The target was a DUF1643 domain-containing protein from Bacteroidota.

Target sequence: MMLQPDDWLYETDINNKNRYVLGVKGQNPLICFGINPSTAAPEDLDNTVRSVERLTYNNGFDSWIMLNIYPQRATHAVNIHKRLNKKLHTQNMEAISRLMGQFEKVNLWAAWGTLISHRPYFSHCLADICQIAENHNHQWLSIGNLTKAGHPRHPLYLKATTKTQPFNMPEYLRNLVKQNA

Starting minibinder sequence: MPPALQNLVDGYESGKMSKAEVRRRIRRIKRVAEYDLAALESGGDDDDDDDTKQDKRIQRELIRQARRILRELA

A model of the two together, with the target as the first chain:
Amino acid sequence: MMLQPDDWLYETDINNKNRYVLGVKGQNPLICFGINPSTAAPEDLDNTVRSVERLTYNNGFDSWIMLNIYPQRATHAVNIHKRLNKKLHTQNMEAISRLMGQFEKVNLWAAWGTLISHRPYFSHCLADICQIAENHNHQWLSIGNLTKAGHPRHPLYLKATTKTQPFNMPEYLRNLVKQNA
Amino acid sequence: MPPALQNLVDGYESGKMSKAEVRRRIRRIKRVAEYDLAALESGGDDDDDDDTKQDKRIQRELIRQARRILRELA
Repeated sequence: MMLQPDDWLYETDINNKNRYVLGVKGQNPLICFGINPSTAAPEDLDNTVRSVERLTYNNGFDSWIMLNIYPQRATHAVNIHKRLNKKLHTQNMEAISRLMGQFEKVNLWAAWGTLISHRPYFSHCLADICQIAENHNHQWLSIGNLTKAGHPRHPLYLKATTKTQPFNMPEYLRNLVKQNA
Repeated sequence: MPPALQNLVDGYESGKMSKAEVRRRIRRIKRVAEYDLAALESGGDDDDDDDTKQDKRIQRELIRQARRILRELA
């Protein structure tokens, strides 16, 4: 049986070129961060978000929320804006802050893989996200072994039953910012 | 009892979620598990490594418990 529209969390701009939030409502969500959205929408998920959903349930969370470092829909990384669009970034930070404020504890899953290196501004966007998270009771998680370069894995490369583990975001971010400086 | 299903049952019993909401969410989790199990089974059982056997068992249990709960909440 399909979910009802009210079961979904879905926030886009009017032209559907940017997606800020996609998820399903529940009691104990796993909140996933990718780089940017592709095509997924309610009842029409892509392979990445289907992976997020099954990993979520297999790790004991009843619900999931897909967020992104940058909100621009693009299937191919070459088409992601070459320079940061400040208005889009501000809107993305507002959506992230509001969602983190809805829960007593937020479980944040880092899942962007190596694409974090594709644009130099992504590390600054991540730093802003981490600053927002510091205002809330939160933990950072990853699933699977880190990549060779130390990045948290993208969901498509994980077996469905791989378990969450603590992720040292402060150390990761310091190293990421140094590499991009 | 799979923790994702237990969380939804607890939400119903505490009054945070309606019966209809919980049933829809449990049906969704069951469908996702059914898709995953079908994909795992498309390769047959004979060549399964231990991880694949465990994955199938996890999905079968999730489906079994979801069916039971849905009957109880009918």

All structures and changes in binding were predicted by computer, and none was measured at the bench.

The first design carried the binder substitution p.Asp51Glu, and it outperformed the starting sequence in silico. Asp51, in the binder's third helix, already formed a salt bridge with target Lys159. Glutamate kept that bridge and also lay against the lysine. The charge was the same, so the gain probably came from the extra methylene, which gave the side chain more reach toward this target loop. This design became the parent sequence, on which the next substitutions were made.

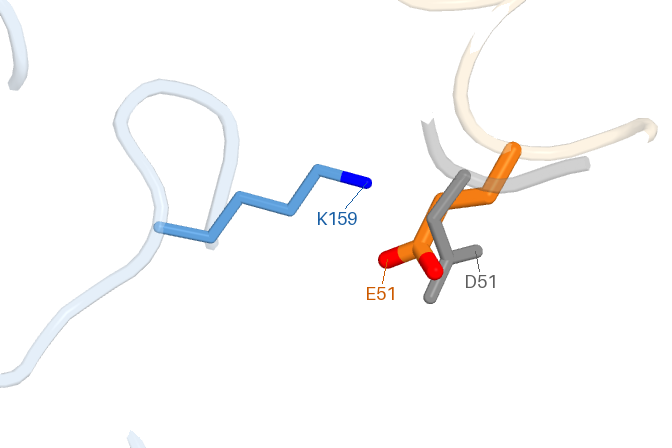
The p.Asp51Glu substitution, with the old side chain in gray, the new one in orange and target Lys159 in blue. These views use one predicted model apiece and draw its polar contacts as dashes; some don't hold up in repeat predictions, and the text doesn't count them.

With p.Met17Asp/p.Arg25Trp, the design underperformed the parent sequence in silico by a wide margin. Met17, in a binder loop, had rested on target Gln27. Arg25, in helix 2, had lain against target Val24 and hydrogen-bonded to Tyr57 and to the backbone of Lys25 and Asp62. The variant could not be placed reliably on the target, so its contacts were unknown. A rigid indole may have fitted poorly where the flexible arginine had been, or Asp17 may have been unwelcome beside Gln27. Neither substitution was kept.

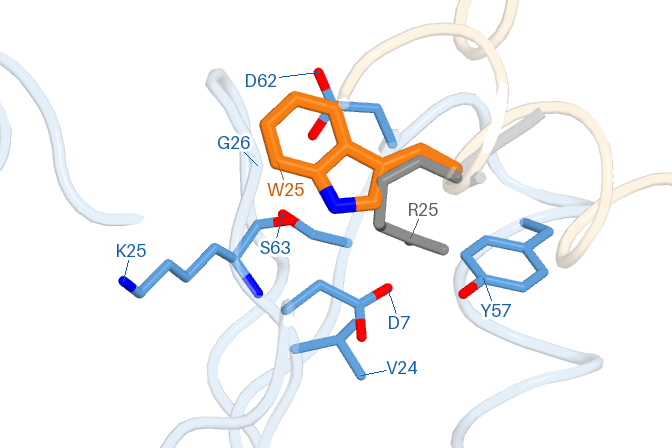
The p.Arg25Trp substitution among target residues including Val24, Lys25, Tyr57 and Asp62.

Next came p.Arg25Asp alone, which greatly underperformed in silico and was discarded. Again the prediction gave no dependable arrangement of the complex. Aspartate cannot donate hydrogen bonds as arginine does, and it would have brought a negative charge close to target Asp62 and the neighboring backbone carbonyls. Repulsion there was a plausible cause.

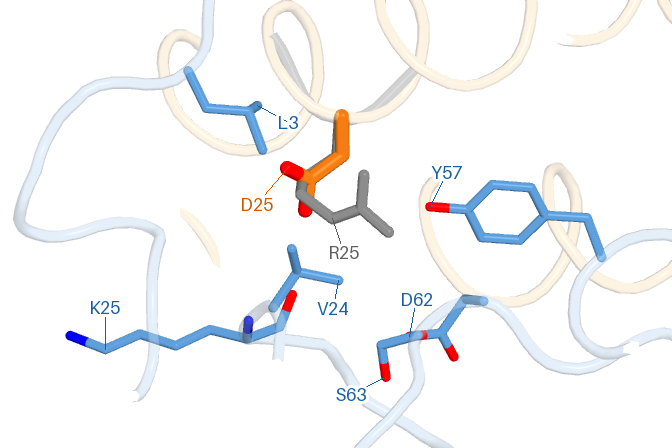
The p.Arg25Asp variant laid onto the parent sequence's pose, near target Val24, Lys25, Tyr57 and Asp62.

The pair p.Glu21Gln/p.Leu62Met outperformed the parent sequence in silico. Glu21, in helix 2, had sat close to the like-charged target Asp7, whereas the neutral glutamine merely brushed it. In helix 3, binder Leu62 had only grazed target Asn58, and the longer methionine settled against Tyr57. Binder Arg24 also gained contact with target Leu3, while a backbone hydrogen bond between binder Ala4 and target Gly60 was lost. Relief of repulsion and better packing on the aromatic ring were both reasonable explanations, but they could not be separated. Both substitutions were carried forward.

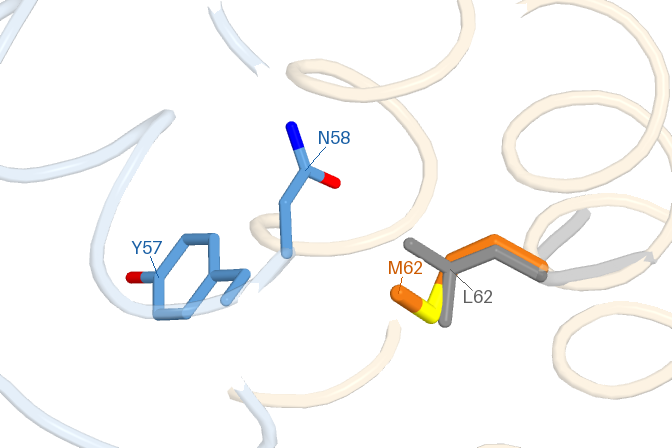
The p.Leu62Met substitution beside target Tyr57 and Asn58.

When p.Asn7Ser/p.Asp36Thr was added, the design outperformed the parent sequence in silico. In helix 1, the smaller serine preserved asparagine's hydrogen bond and close contact with target Asp62. In helix 2, threonine stayed against target Arg54 but gave up the aspartate's salt bridge. The backbone bond from binder Ala4 to target Gly60 returned, and binder Arg28 stopped packing against target Trp8 and Glu53, though it kept its salt bridges. A shorter residue at position 7 may have let helix 1 seat more closely, but the contacts did not clearly explain the gain or assign it to either change. This became the new parent sequence.

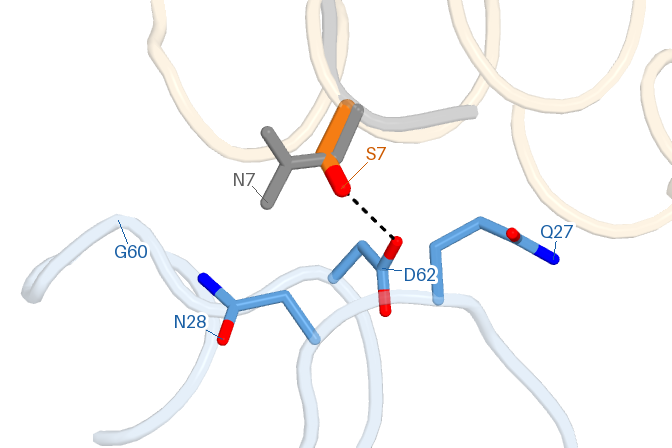
The p.Asn7Ser substitution with target Gln27, Asn28, Gly60 and Asp62.

The design with p.Glu13Arg/p.Asp45Gly performed on a par with the parent sequence in silico. Neither position 13 in helix 1 nor position 45 in a loop held a lasting contact with the target, before or after. Binder Ala4 picked up a contact with target Asp62, to no evident benefit, and the substitutions were not retained.

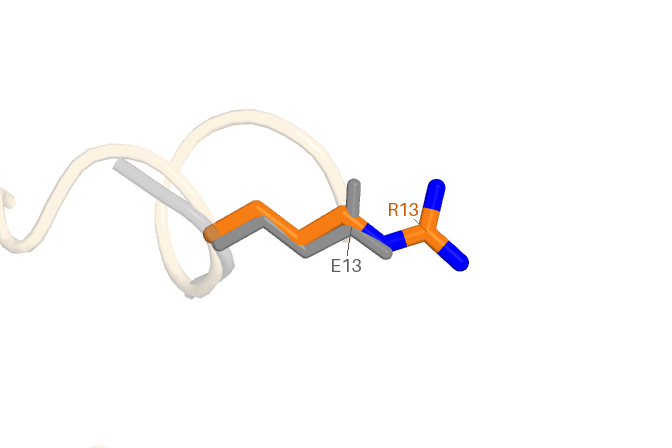
The p.Glu13Arg substitution, with no target residue near enough to be drawn.

With p.Leu8Arg, the design underperformed heavily in silico. Leu8, in helix 1, had rested against target Asp62. Arginine kept that contact and added hydrogen bonds to the backbone of target Lys25 and Asp62, while binder Arg24 and Arg25 gained salt bridges to target Asp6 and Asp7, respectively. However, binder Ala4 lost both its hydrogen bond and its packing with target Gly60, and binder Met17 came away from target Gln27. The long side chain seemed to have won its new bonds at the cost of unseating helix 1, a reminder that extra polar contacts need not improve an interface. Leucine stayed.

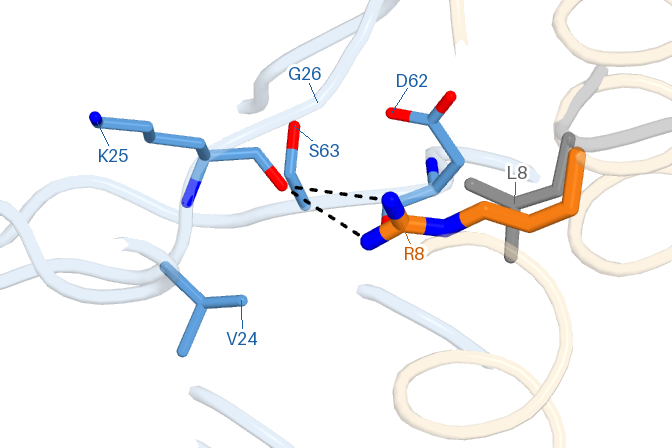
The p.Leu8Arg substitution near target Val24, Lys25, Gly26, Asp62 and Ser63.

The combination p.Pro3Ile/p.Arg28Ser underperformed the parent sequence in silico. Isoleucine, in helix 1, sat on target Gly60 as proline had, although the neighboring binder Ala4 lost its backbone bond there. In helix 2, Arg28 had lain against target Leu3 and formed salt bridges with Glu43 and Glu53, whereas serine only skimmed Glu53 and Tyr57. Added packing of binder Arg24 on target Asp7 and of binder Met62 on target Tyr57 did not compensate. Losing a long cation beside the glutamates was the likelier cause, though Ile3 could have contributed. Both changes were dropped.

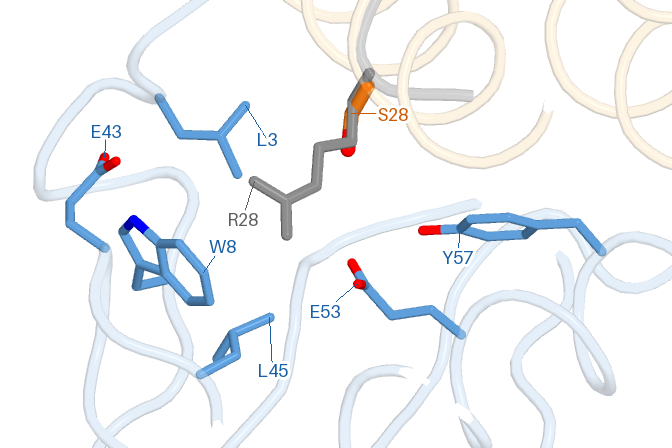
The p.Arg28Ser substitution among target residues including Leu3, Glu43, Glu53 and Tyr57.

The substitution p.Ile58Met left performance in silico essentially unchanged. Ile58, in helix 3, had touched target Thr161, and methionine reached target Asn58 as well. Meanwhile binder Thr36 lost its contact with target Arg54. The longer reach brought no net advantage, and the parent sequence kept isoleucine.

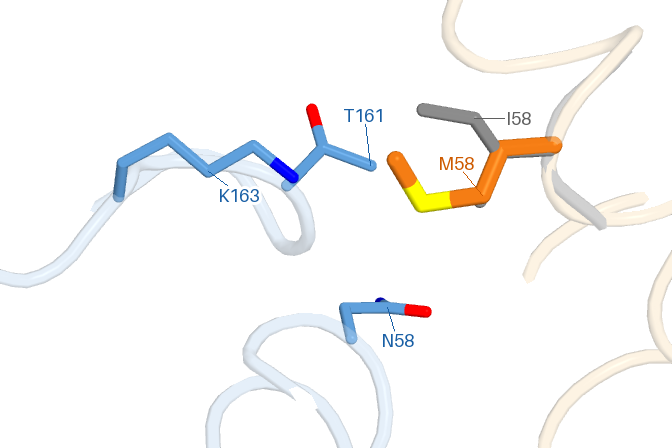
The p.Ile58Met substitution with target Asn58, Thr161 and Lys163.

A design carrying p.Lys19Arg/p.Gln54Leu roughly matched the parent sequence in silico. These binder positions, in helices 2 and 3, made no persistent contact with the target in either form, which probably explained their tolerance. The contact between binder Thr36 and target Arg54 again disappeared without apparent cost. Neither substitution was adopted.

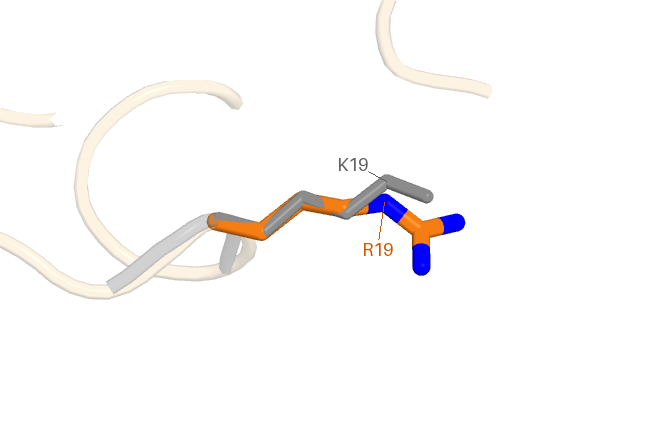
The p.Lys19Arg substitution, with no target residue within drawing range.

The pairing p.Ala39Glu/p.Ile58Met came out about level with the parent sequence in silico. Position 39, in helix 2, did not engage the target steadily as alanine or glutamate. Met58 once more spanned target Asn58 and Thr161, this time with no loss at binder Thr36, which suggested that its added contact was worth little. The parent sequence stood.

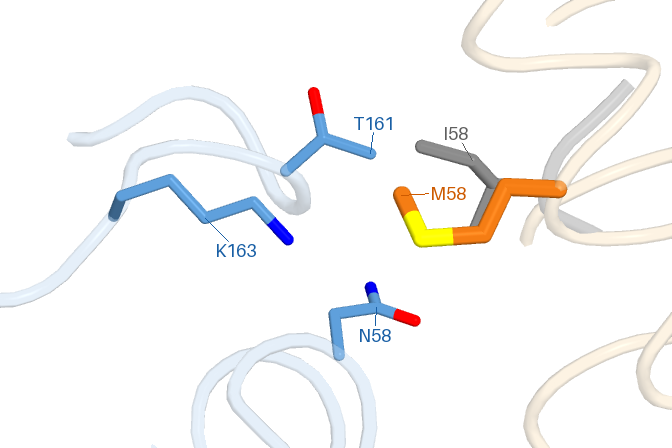
The p.Ile58Met substitution in the paired design, beside target Asn58, Thr161 and Lys163.

Introducing p.Ala4Arg/p.Leu8Phe into helix 1 gave a design that severely underperformed in silico. Ala4 had nestled against target Gly60 with a backbone-to-backbone hydrogen bond, but Arg4 found no stable partner. Phe8 still lay on target Asp62, yet binder Ser7 shifted its packing from Asp62 to Gln27, and binder Lys16 and Met17 both left Gln27. A new salt bridge from binder Arg24 to target Asp6 did not rescue the design, and it was rejected. Neither substitution could be blamed alone, but the resemblance to p.Leu8Arg suggested that this face of helix 1 had little room for bulk.

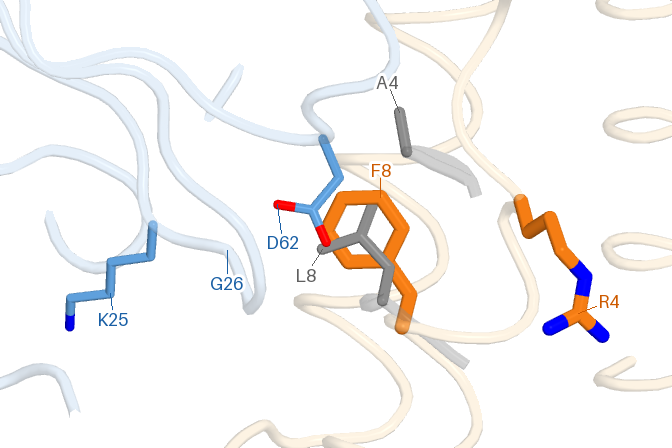
The p.Ala4Arg/p.Leu8Phe substitutions, with the old binder laid onto the new pose near target Lys25, Gly26 and Asp62.

With p.Thr52Tyr, the design neither outperformed nor underperformed appreciably in silico. Threonine, in helix 3, had made only glancing contact with target Lys159, and the much larger tyrosine did no more. The ring apparently found no useful surface to cover, and it was not kept.

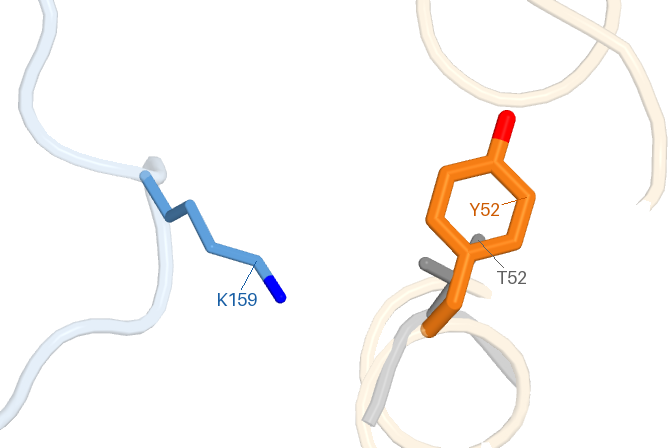
The p.Thr52Tyr substitution beside target Lys159.

The charge reversal p.Arg68Glu performed much like the parent sequence in silico. Neither side chain at this helix 3 position held on to the target, so its charge presumably mattered little to the interface. Arginine remained.

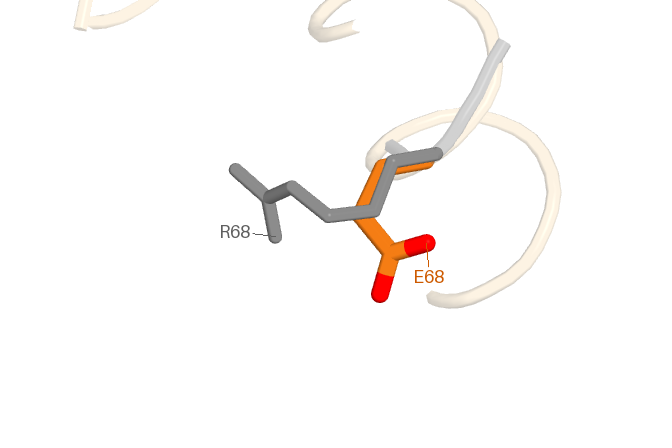
The p.Arg68Glu substitution, with no target residue close enough to show.

Combining p.Arg23Ile/p.Arg68Glu made no appreciable difference in silico. Arg23 lay in helix 2, right beside the interface residues Arg24 and Arg25, but had no regular partner on the target, and neither did isoleucine. Position 68 again stayed uninvolved. Positive charge therefore seemed dispensable at these sites, and the parent sequence was left as it was.

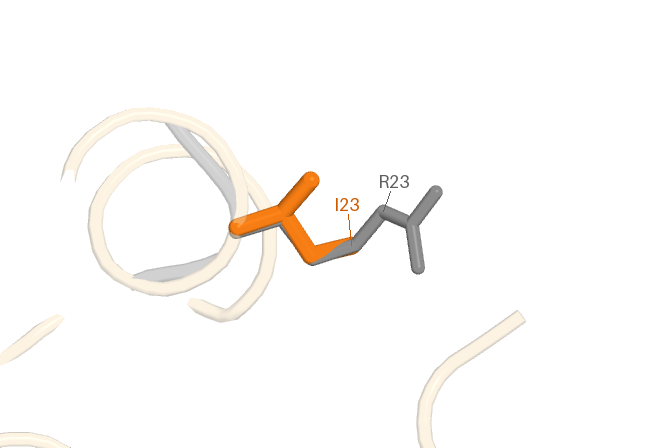
The p.Arg23Ile substitution, with no target residue near enough to appear.

The design with p.Arg25Ala/p.Glu51Asp ran about even with the parent sequence in silico. Alanine gave up arginine's contacts with target Val24, Lys25, Tyr57 and Asp62, and only brushed Leu3. Asp51 kept the salt bridge to target Lys159 but lost the packing, while binder Arg28 regained target Trp8 and lost its bridge to Glu43. The contacts did not explain why so much could go at so little cost, particularly as Glu51 had helped earlier. The result did suggest that p.Arg25Asp had suffered more from the acid it introduced than from the bonds it removed. Neither change was carried forward.

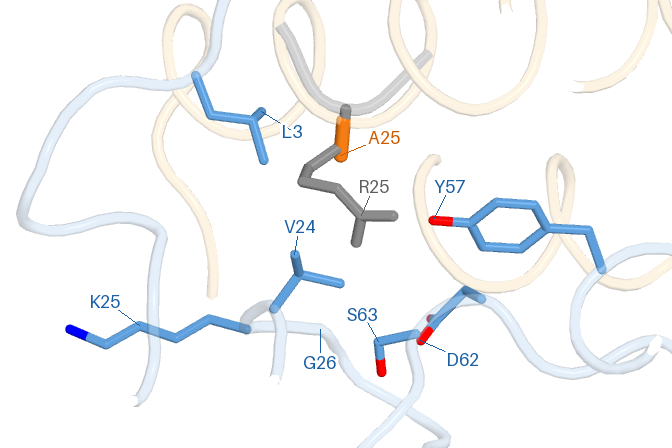
The p.Arg25Ala substitution among target residues including Leu3, Val24, Lys25, Tyr57 and Asp62.

With p.Asp49Ser, performance in silico was comparable to that of the parent sequence. This residue, in the loop before helix 3, had no sustained contact with the target as either aspartate or serine, and the substitution was not taken up.

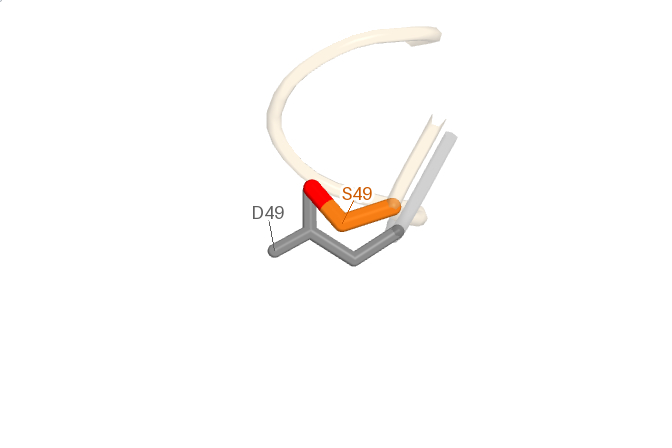
The p.Asp49Ser substitution, with no target residue close enough to be drawn.

The best design overall carried p.Asn7Ser/p.Glu21Gln/p.Asp36Thr/p.Asp51Glu/p.Leu62Met. It far outperformed the starting sequence in silico, and its interface was predicted with confidence.

Final sequence: MPPALQSLVDGYESGKMSKAQVRRRIRRIKRVAEYTLAALESGGDDDDDDETKQDKRIQREMIRQARRILRELA

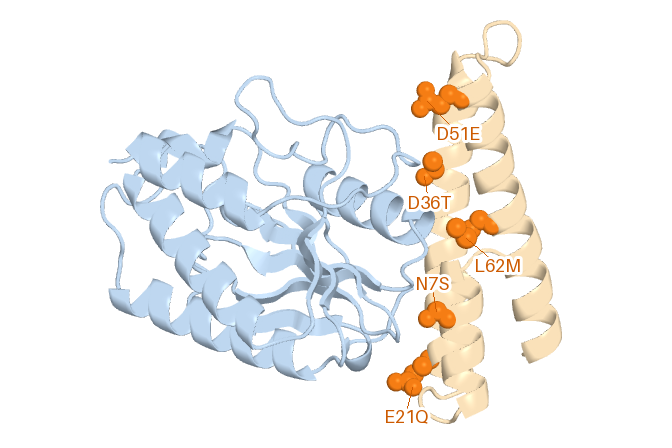
The whole final complex, with the target in pale blue, the binder in pale orange and the side chains that differ from the start as orange spheres.

Taken together, the predictions favored a binder whose first helix lay close against the target loop bearing Gly60 and Asp62. That meant a small residue such as alanine at position 4, a compact hydrogen-bonding residue such as serine at 7, and leucine at 8, with binder Lys16 and Met17 resting on target Gln27. In helix 2, the favored design used Arg24 to pair with target Asp7 and Arg28 to reach target Glu43 and Glu53. Its aliphatic Ile29 and Val32 covered target Tyr57, although these, like Arg24, were never varied. Binder position 25 accepted arginine or, in the one pairing tried, alanine. In helix 3, glutamate at 51 was preferred to aspartate for target Lys159 when compared alone, and the unvaried Asp55 and Gln59 supplied hydrogen bonds to target Thr161 and Asn58. Binder Gln21, Thr36 and Met62, like Ser7, were favored only as members of pairs, and the Met62 contact with target Tyr57 did not persist in the final model.

The predictions disfavored an acid at binder position 25 and arginine at 8. On the evidence of paired substitutions, they also argued against enlarging positions 4 and 8 together, combining Asp17 with Trp25, and cutting back Arg28. Changes at binder positions with little or no hold on the target, such as 13, 19, 23, 39, 45, 49, 52, 54 and 68, were tolerated but offered no predicted gain in binding.